How does a small helical protein cover an oily patch bordered by charges of both signs? That is the problem posed by this site on a polymerase beta nucleotidyltransferase domain-containing protein from Candidatus Taylorbacteria. All structures and binding outcomes here are computed predictions, and none comes from an assay.

The target sequence: MINVISKKGPIKKLALKYDLALVVLFGSQVTGKTHKESDYDIAYLSSGKKINLEEEIKINNELIEIFKHNAIQLVNLKNVSPLLGKKIVEHAIVLYEKERHLFDTFFISALRLYDEARPLFDLRSHYVSNIIEEYKNA

The starting minibinder, 76 residues long: QEEMEEEEEEIEEIMEEMDEIARERFDSLKDFAKEKEKDGDKDAGQRILRLVKKAAERRLRKSRLRRELEKAEEEQ

The binder's second and third helices lie across the target's Phe107, Ile108 and Leu111. Each candidate changes the parent, meaning the best binder so far.

What happens with lysine in place of Leu29 and tryptophan in place of Glu35? Computed binding goes down sharply. In the parent's second helix, Leu29 rests on target Asp104, Phe107 and Ile108, while Glu35 pairs with target Arg100. The candidate cannot be placed reliably, so burying a charge and losing a salt bridge are only plausible causes.

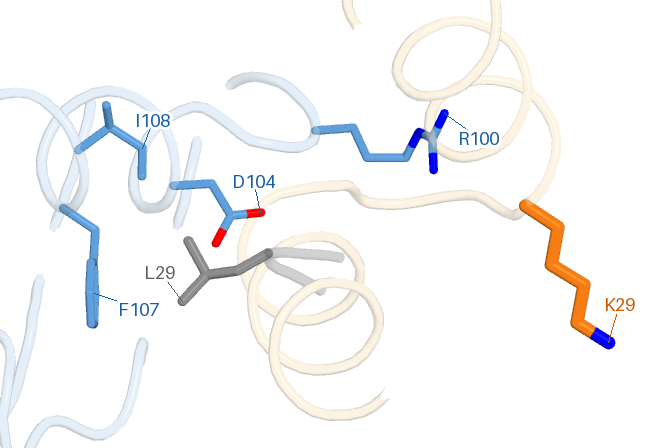
Lysine (orange) in place of Leu29 (gray), laid onto the parent's pose, with target Arg100, Asp104, Phe107 and Ile108 in blue. Only one of the repeated predictions is pictured each time, with dashes for its possible hydrogen bonds; the text follows the consensus of the predictions, so the two can differ.

Does arginine in place of Lys54, in the third helix, matter? It scores above the parent and is carried forward. Both side chains form a salt bridge with target Asp115, but arginine's broad guanidinium group may engage the carboxylate better.

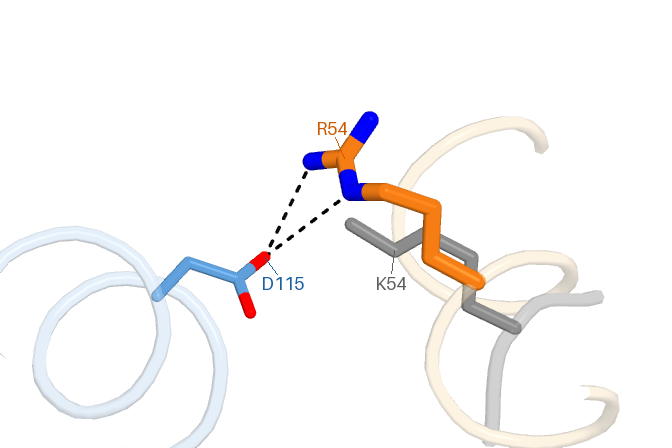
Arginine in place of Lys54, beside target Asp115.

What about isoleucine in place of Leu51, one turn away? The modelled interaction gets weaker. Leucine touches target Leu111, and isoleucine adds Ile108 and Arg112. Elsewhere, however, binder Asp19 and Ile21 lose target His91, which may outweigh the gains.

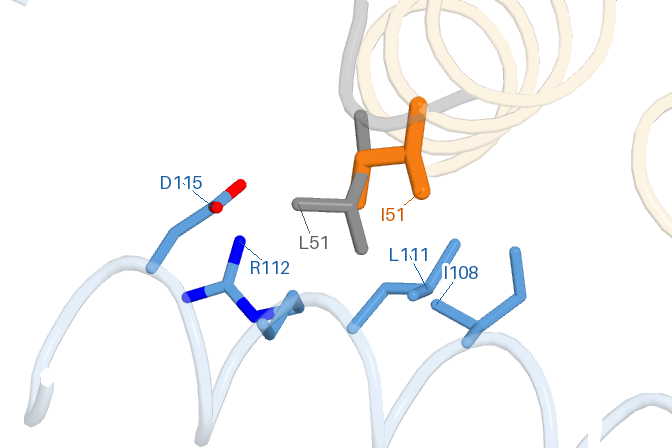
Isoleucine in place of Leu51, with target Ile108, Leu111, Arg112 and Asp115.

How do valine in place of Ile21 and aspartate in place of Glu35 fare? The pair is inferior by the score. Aspartate keeps the links to target Arg100 and His101. Ile21 reaches target Val30, His91, Ala92 and Ile93, whereas valine reaches only Ile93, making lost packing a possible cause.

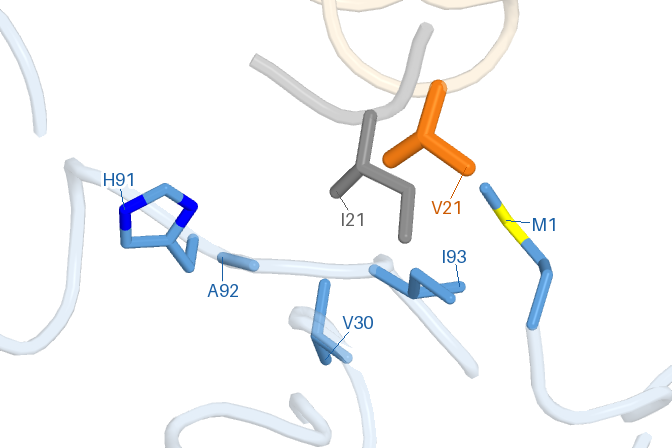
Valine in place of Ile21, with target Met1, Val30, His91, Ala92 and Ile93.

What follows from tyrosine in place of Ala22 and methionine in place of Arg59? Computed binding goes down. Alanine hardly meets the target, and tyrosine adds a hydrogen bond to its His91. Yet binder Asp19 and Ile21 lose that histidine, and uncharged methionine only rests against target Glu90, where arginine makes a salt bridge.

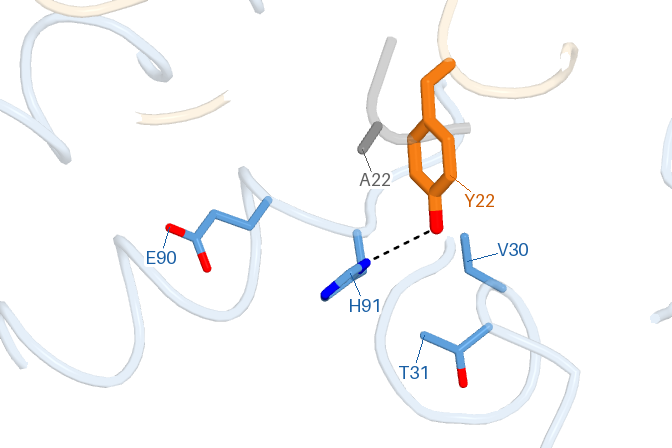
Tyrosine in place of Ala22, near target Val30, Thr31, Glu90 and His91.

And lysine in place of Arg58, with serine in place of Arg59? This candidate scores far below the parent. Lysine keeps the salt bridge to target Asp115 but leaves Tyr114, while serine, apparently too short for target Glu90, holds no lasting contact. Either loss could contribute.

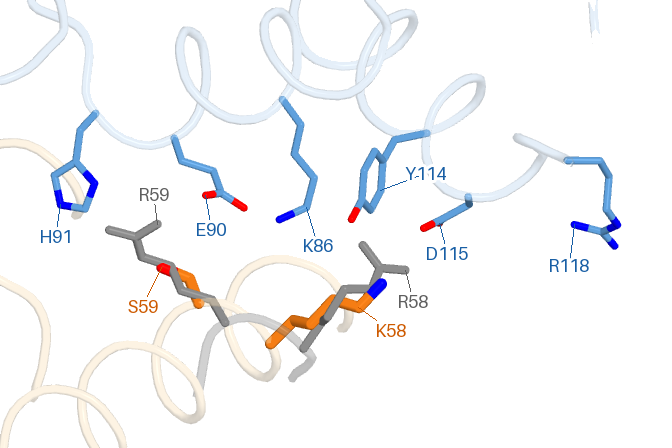
Lysine and serine in place of Arg58 and Arg59, with target Lys86, Glu90, Tyr114 and Asp115.

What do tyrosine in place of Phe26 and lysine in place of Arg59 do? They are expected to reduce affinity greatly. Tyrosine retains the packing on target Glu90 and Phe107 and adds a hydrogen bond to Glu90, but lysine only grazes that glutamate. Keeping a charge does not guarantee keeping its salt bridge.

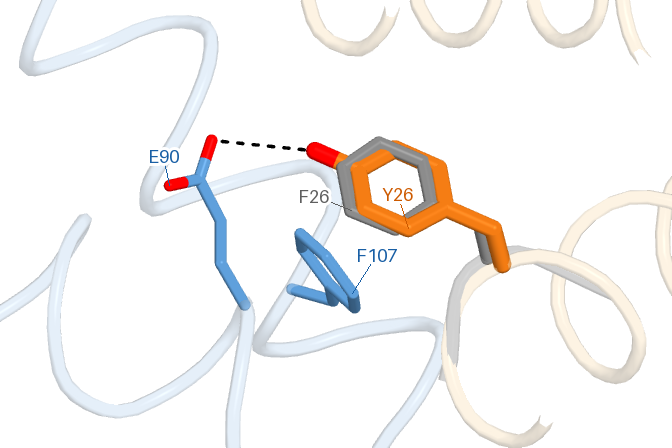
Tyrosine in place of Phe26, beside target Glu90 and Phe107.

What if we put glutamine in place of Arg58? Computed binding is about level, and the parent stays. Arginine contacts target Tyr114 and Asp115 but sits near the target's positive Arg118. Glutamine instead hydrogen-bonds to target Lys86, so gains and losses may cancel.

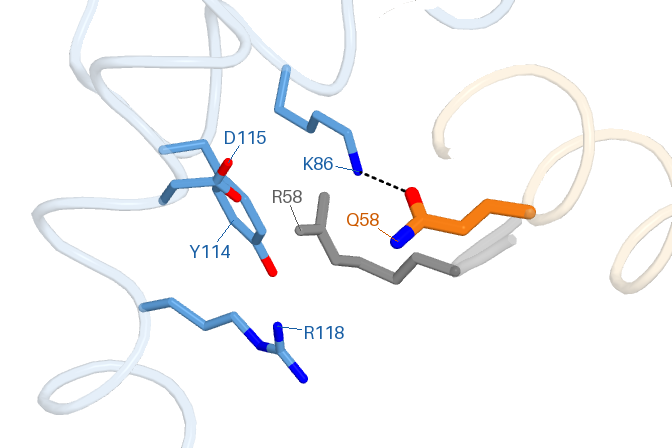
Glutamine in place of Arg58, among target Lys86, Tyr114, Asp115 and Arg118.

How about arginine in place of Asp19 and glutamine in place of Phe26? The modelled interaction gets much weaker. The parent's Asp19, in a loop, hydrogen-bonds to target His91, and its Phe26 lies against target Glu90 and Phe107. Reversing the charge or removing the ring could be responsible, but no dependable structure emerges to tell us.

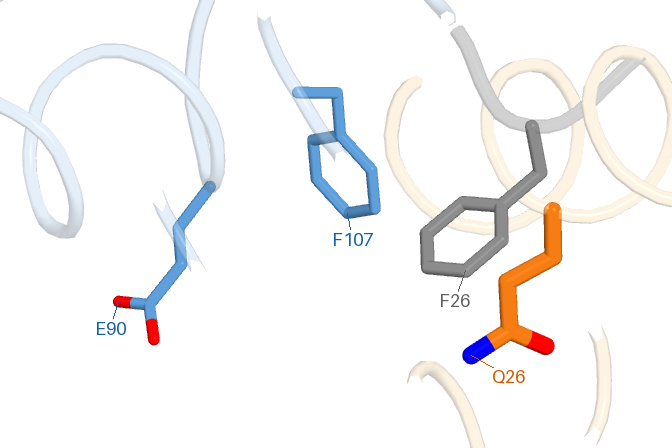
Glutamine in place of Phe26, with target Glu90 and Phe107.

What does isoleucine in place of Leu51 do alongside glutamate in place of Arg58? The combination is superior by the score and becomes the parent. Isoleucine again spans target Ile108, Leu111 and Arg112. Glutamate gives up target Tyr114 and Asp115, escapes the repulsion from Arg118 and pairs with Lys86, despite nearby Glu90. Since isoleucine alone scores lower, glutamate makes the difference here, probably through that new pairing.

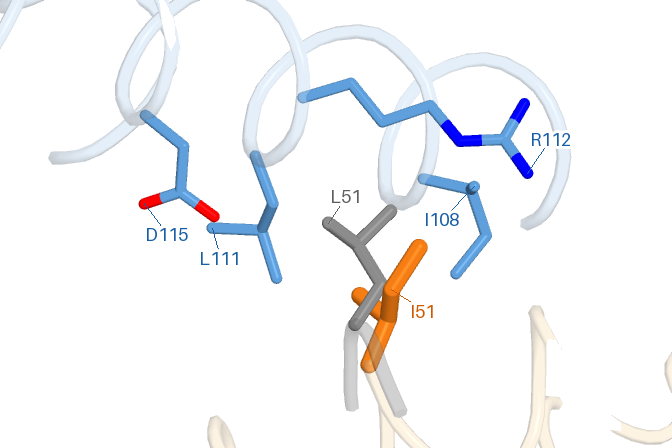
Isoleucine in place of Leu51 in the paired change, with target Ile108, Leu111, Arg112 and Asp115.

What does methionine in place of Arg59 do by itself? Computed binding goes down. In this parent, arginine hydrogen-bonds to target His91 and the backbone of Glu90. Methionine merely leans on Glu90, suggesting that the position needs hydrogen-bond donors as well as length.

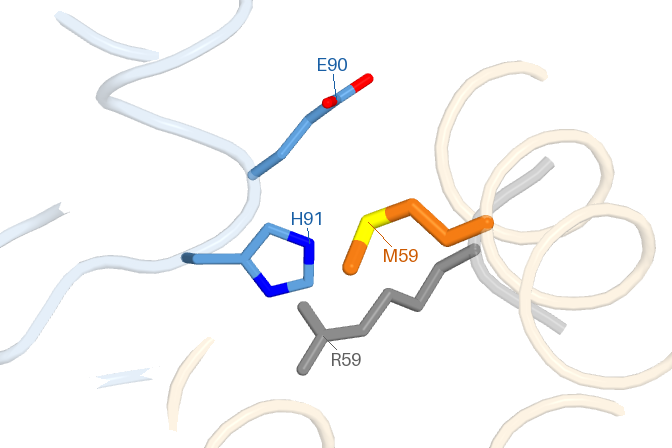
Methionine in place of Arg59, beside target Glu90 and His91.

And if glutamine in place of Ile21 accompanies methionine in place of Arg59? The candidate scores far below the parent. Glutamine keeps target Ile93 but loses Met1, and methionine scarcely reaches target Glu90. The drop exceeds that for methionine alone, suggesting that a polar amide suits this nonpolar spot poorly.

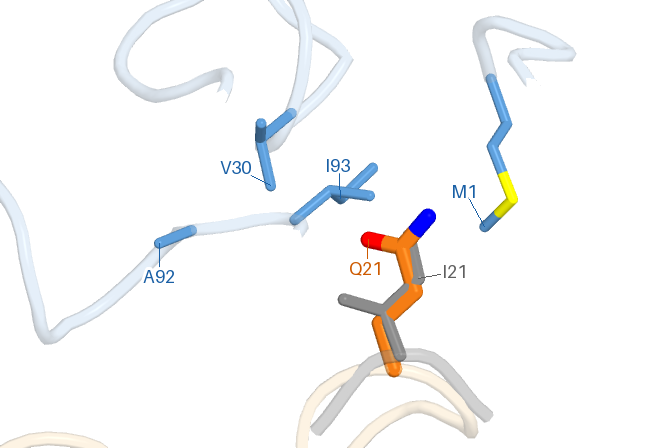
Glutamine in place of Ile21, with target Met1, Val30, Ala92 and Ile93.

Where do glutamate in place of Ala44 and glycine in place of Lys71 take us? The modelled interaction is essentially unchanged, and neither is kept. Neither original residue touches the target consistently, nor does glycine. Glutamate gains a salt bridge to target Arg112, which may be worth little or be offset by glycine loosening the third helix.

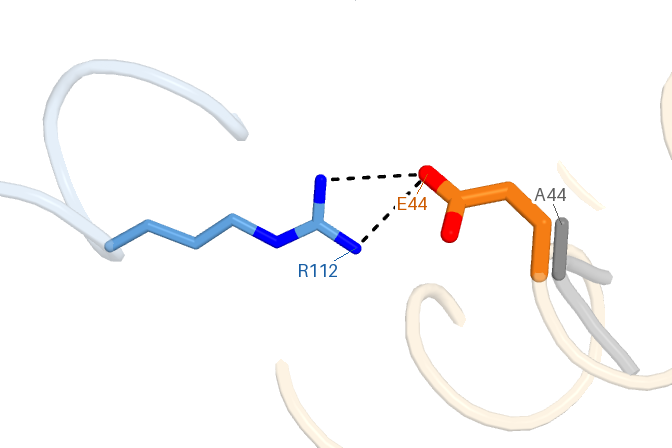
Glutamate in place of Ala44, beside target Arg112.

What comes of leucine in place of Ile48 and lysine in place of Glu70? They are expected to reduce affinity. Leucine still meets target Ile108, but neighboring binder Ile51 loses target Ile108 and Leu111, perhaps because the branching differs. Position 70 also loses its faint contact with target Lys33.

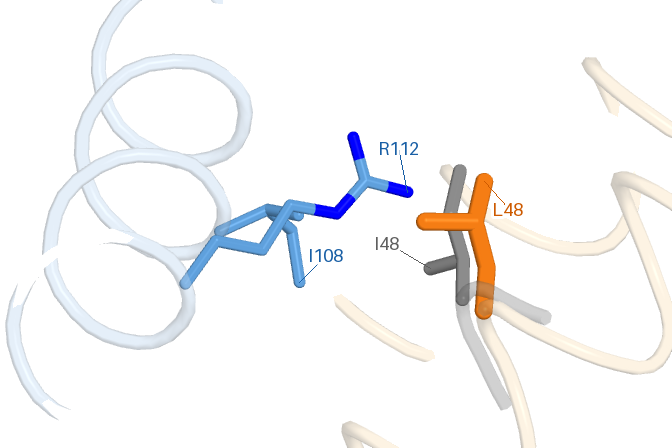
Leucine in place of Ile48, near target Ile108 and Arg112.

How does the binder respond to glutamate in place of Phe32 and leucine in place of Glu70? Computed binding falls steeply. The parent's Phe32 covers target His101, Asp104, Thr105 and Ile108, while Glu70 just brushes target Lys33. Swapping a ring for an acid beside Asp104 is the likelier cause, though the changes are not separated and the candidate's placement is uncertain.

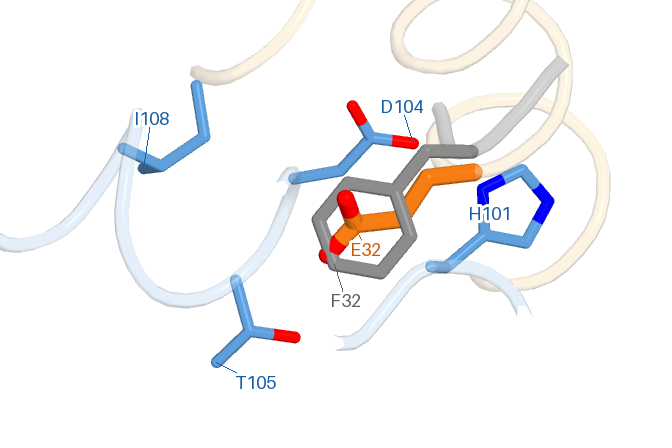
Glutamate in place of Phe32, laid onto the parent's pose, with target His101, Asp104, Thr105 and Ile108.

What about glutamate in place of Asp31 and methionine in place of Ala55? This pair is far inferior by the score. Either acid pairs with target Arg100. Alanine touches only target Phe107, while methionine also reaches Val89, Glu90 and Leu111. Binder Phe32 loses target Ile108, however, so the added bulk may wedge the surfaces apart.

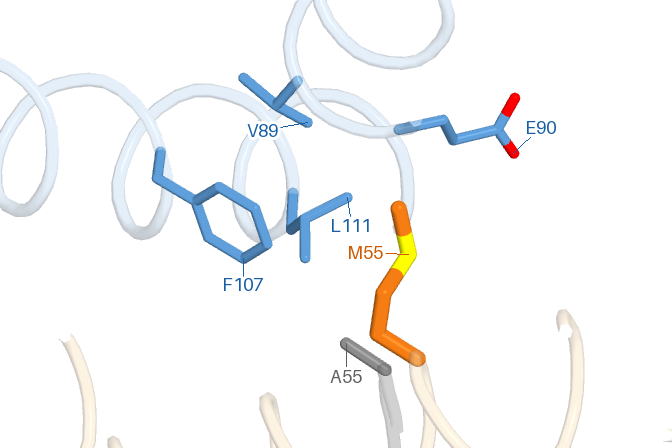
Methionine in place of Ala55, among target Val89, Glu90, Phe107 and Leu111.

The best design overall carries isoleucine in place of Leu51, arginine in place of Lys54 and glutamate in place of Arg58. It scores far above the start, and its interface is confidently predicted.

Its sequence: QEEMEEEEEEIEEIMEEMDEIARERFDSLKDFAKEKEKDGDKDAGQRILRIVKRAAEERLRKSRLRRELEKAEEEQ

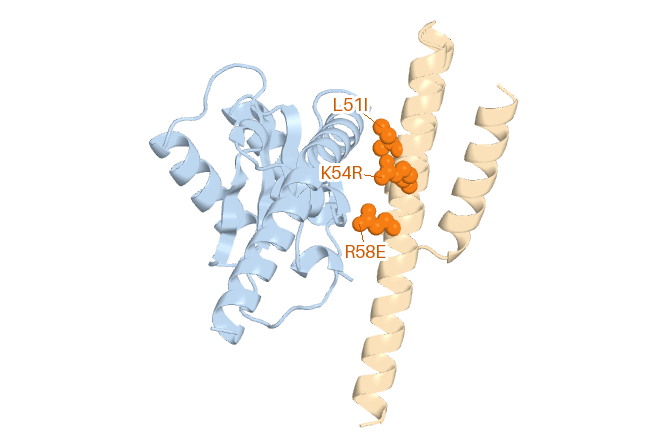
The final complex, with the target pale blue, the binder pale orange and side chains that differ from the start as orange spheres.

What, then, does this target want? The predictions favor a nonpolar face, with binder Leu29, Phe32, Ile48, Ile51 and a small Ala55 over target Phe107, Ile108 and Leu111, and binder Ile21 against target Met1 and Ile93. Around it they favor arginine at 54 for target Asp115, arginine at 59 for target Glu90 and His91, and glutamate at 58 for target Lys86, with Ile51 supported only alongside that glutamate. They argue against replacing Arg59 and, less firmly because the changes come in pairs, against charge at 29 or 32, a shorter or polar residue at 21, glutamine at 26 and bulk at 55.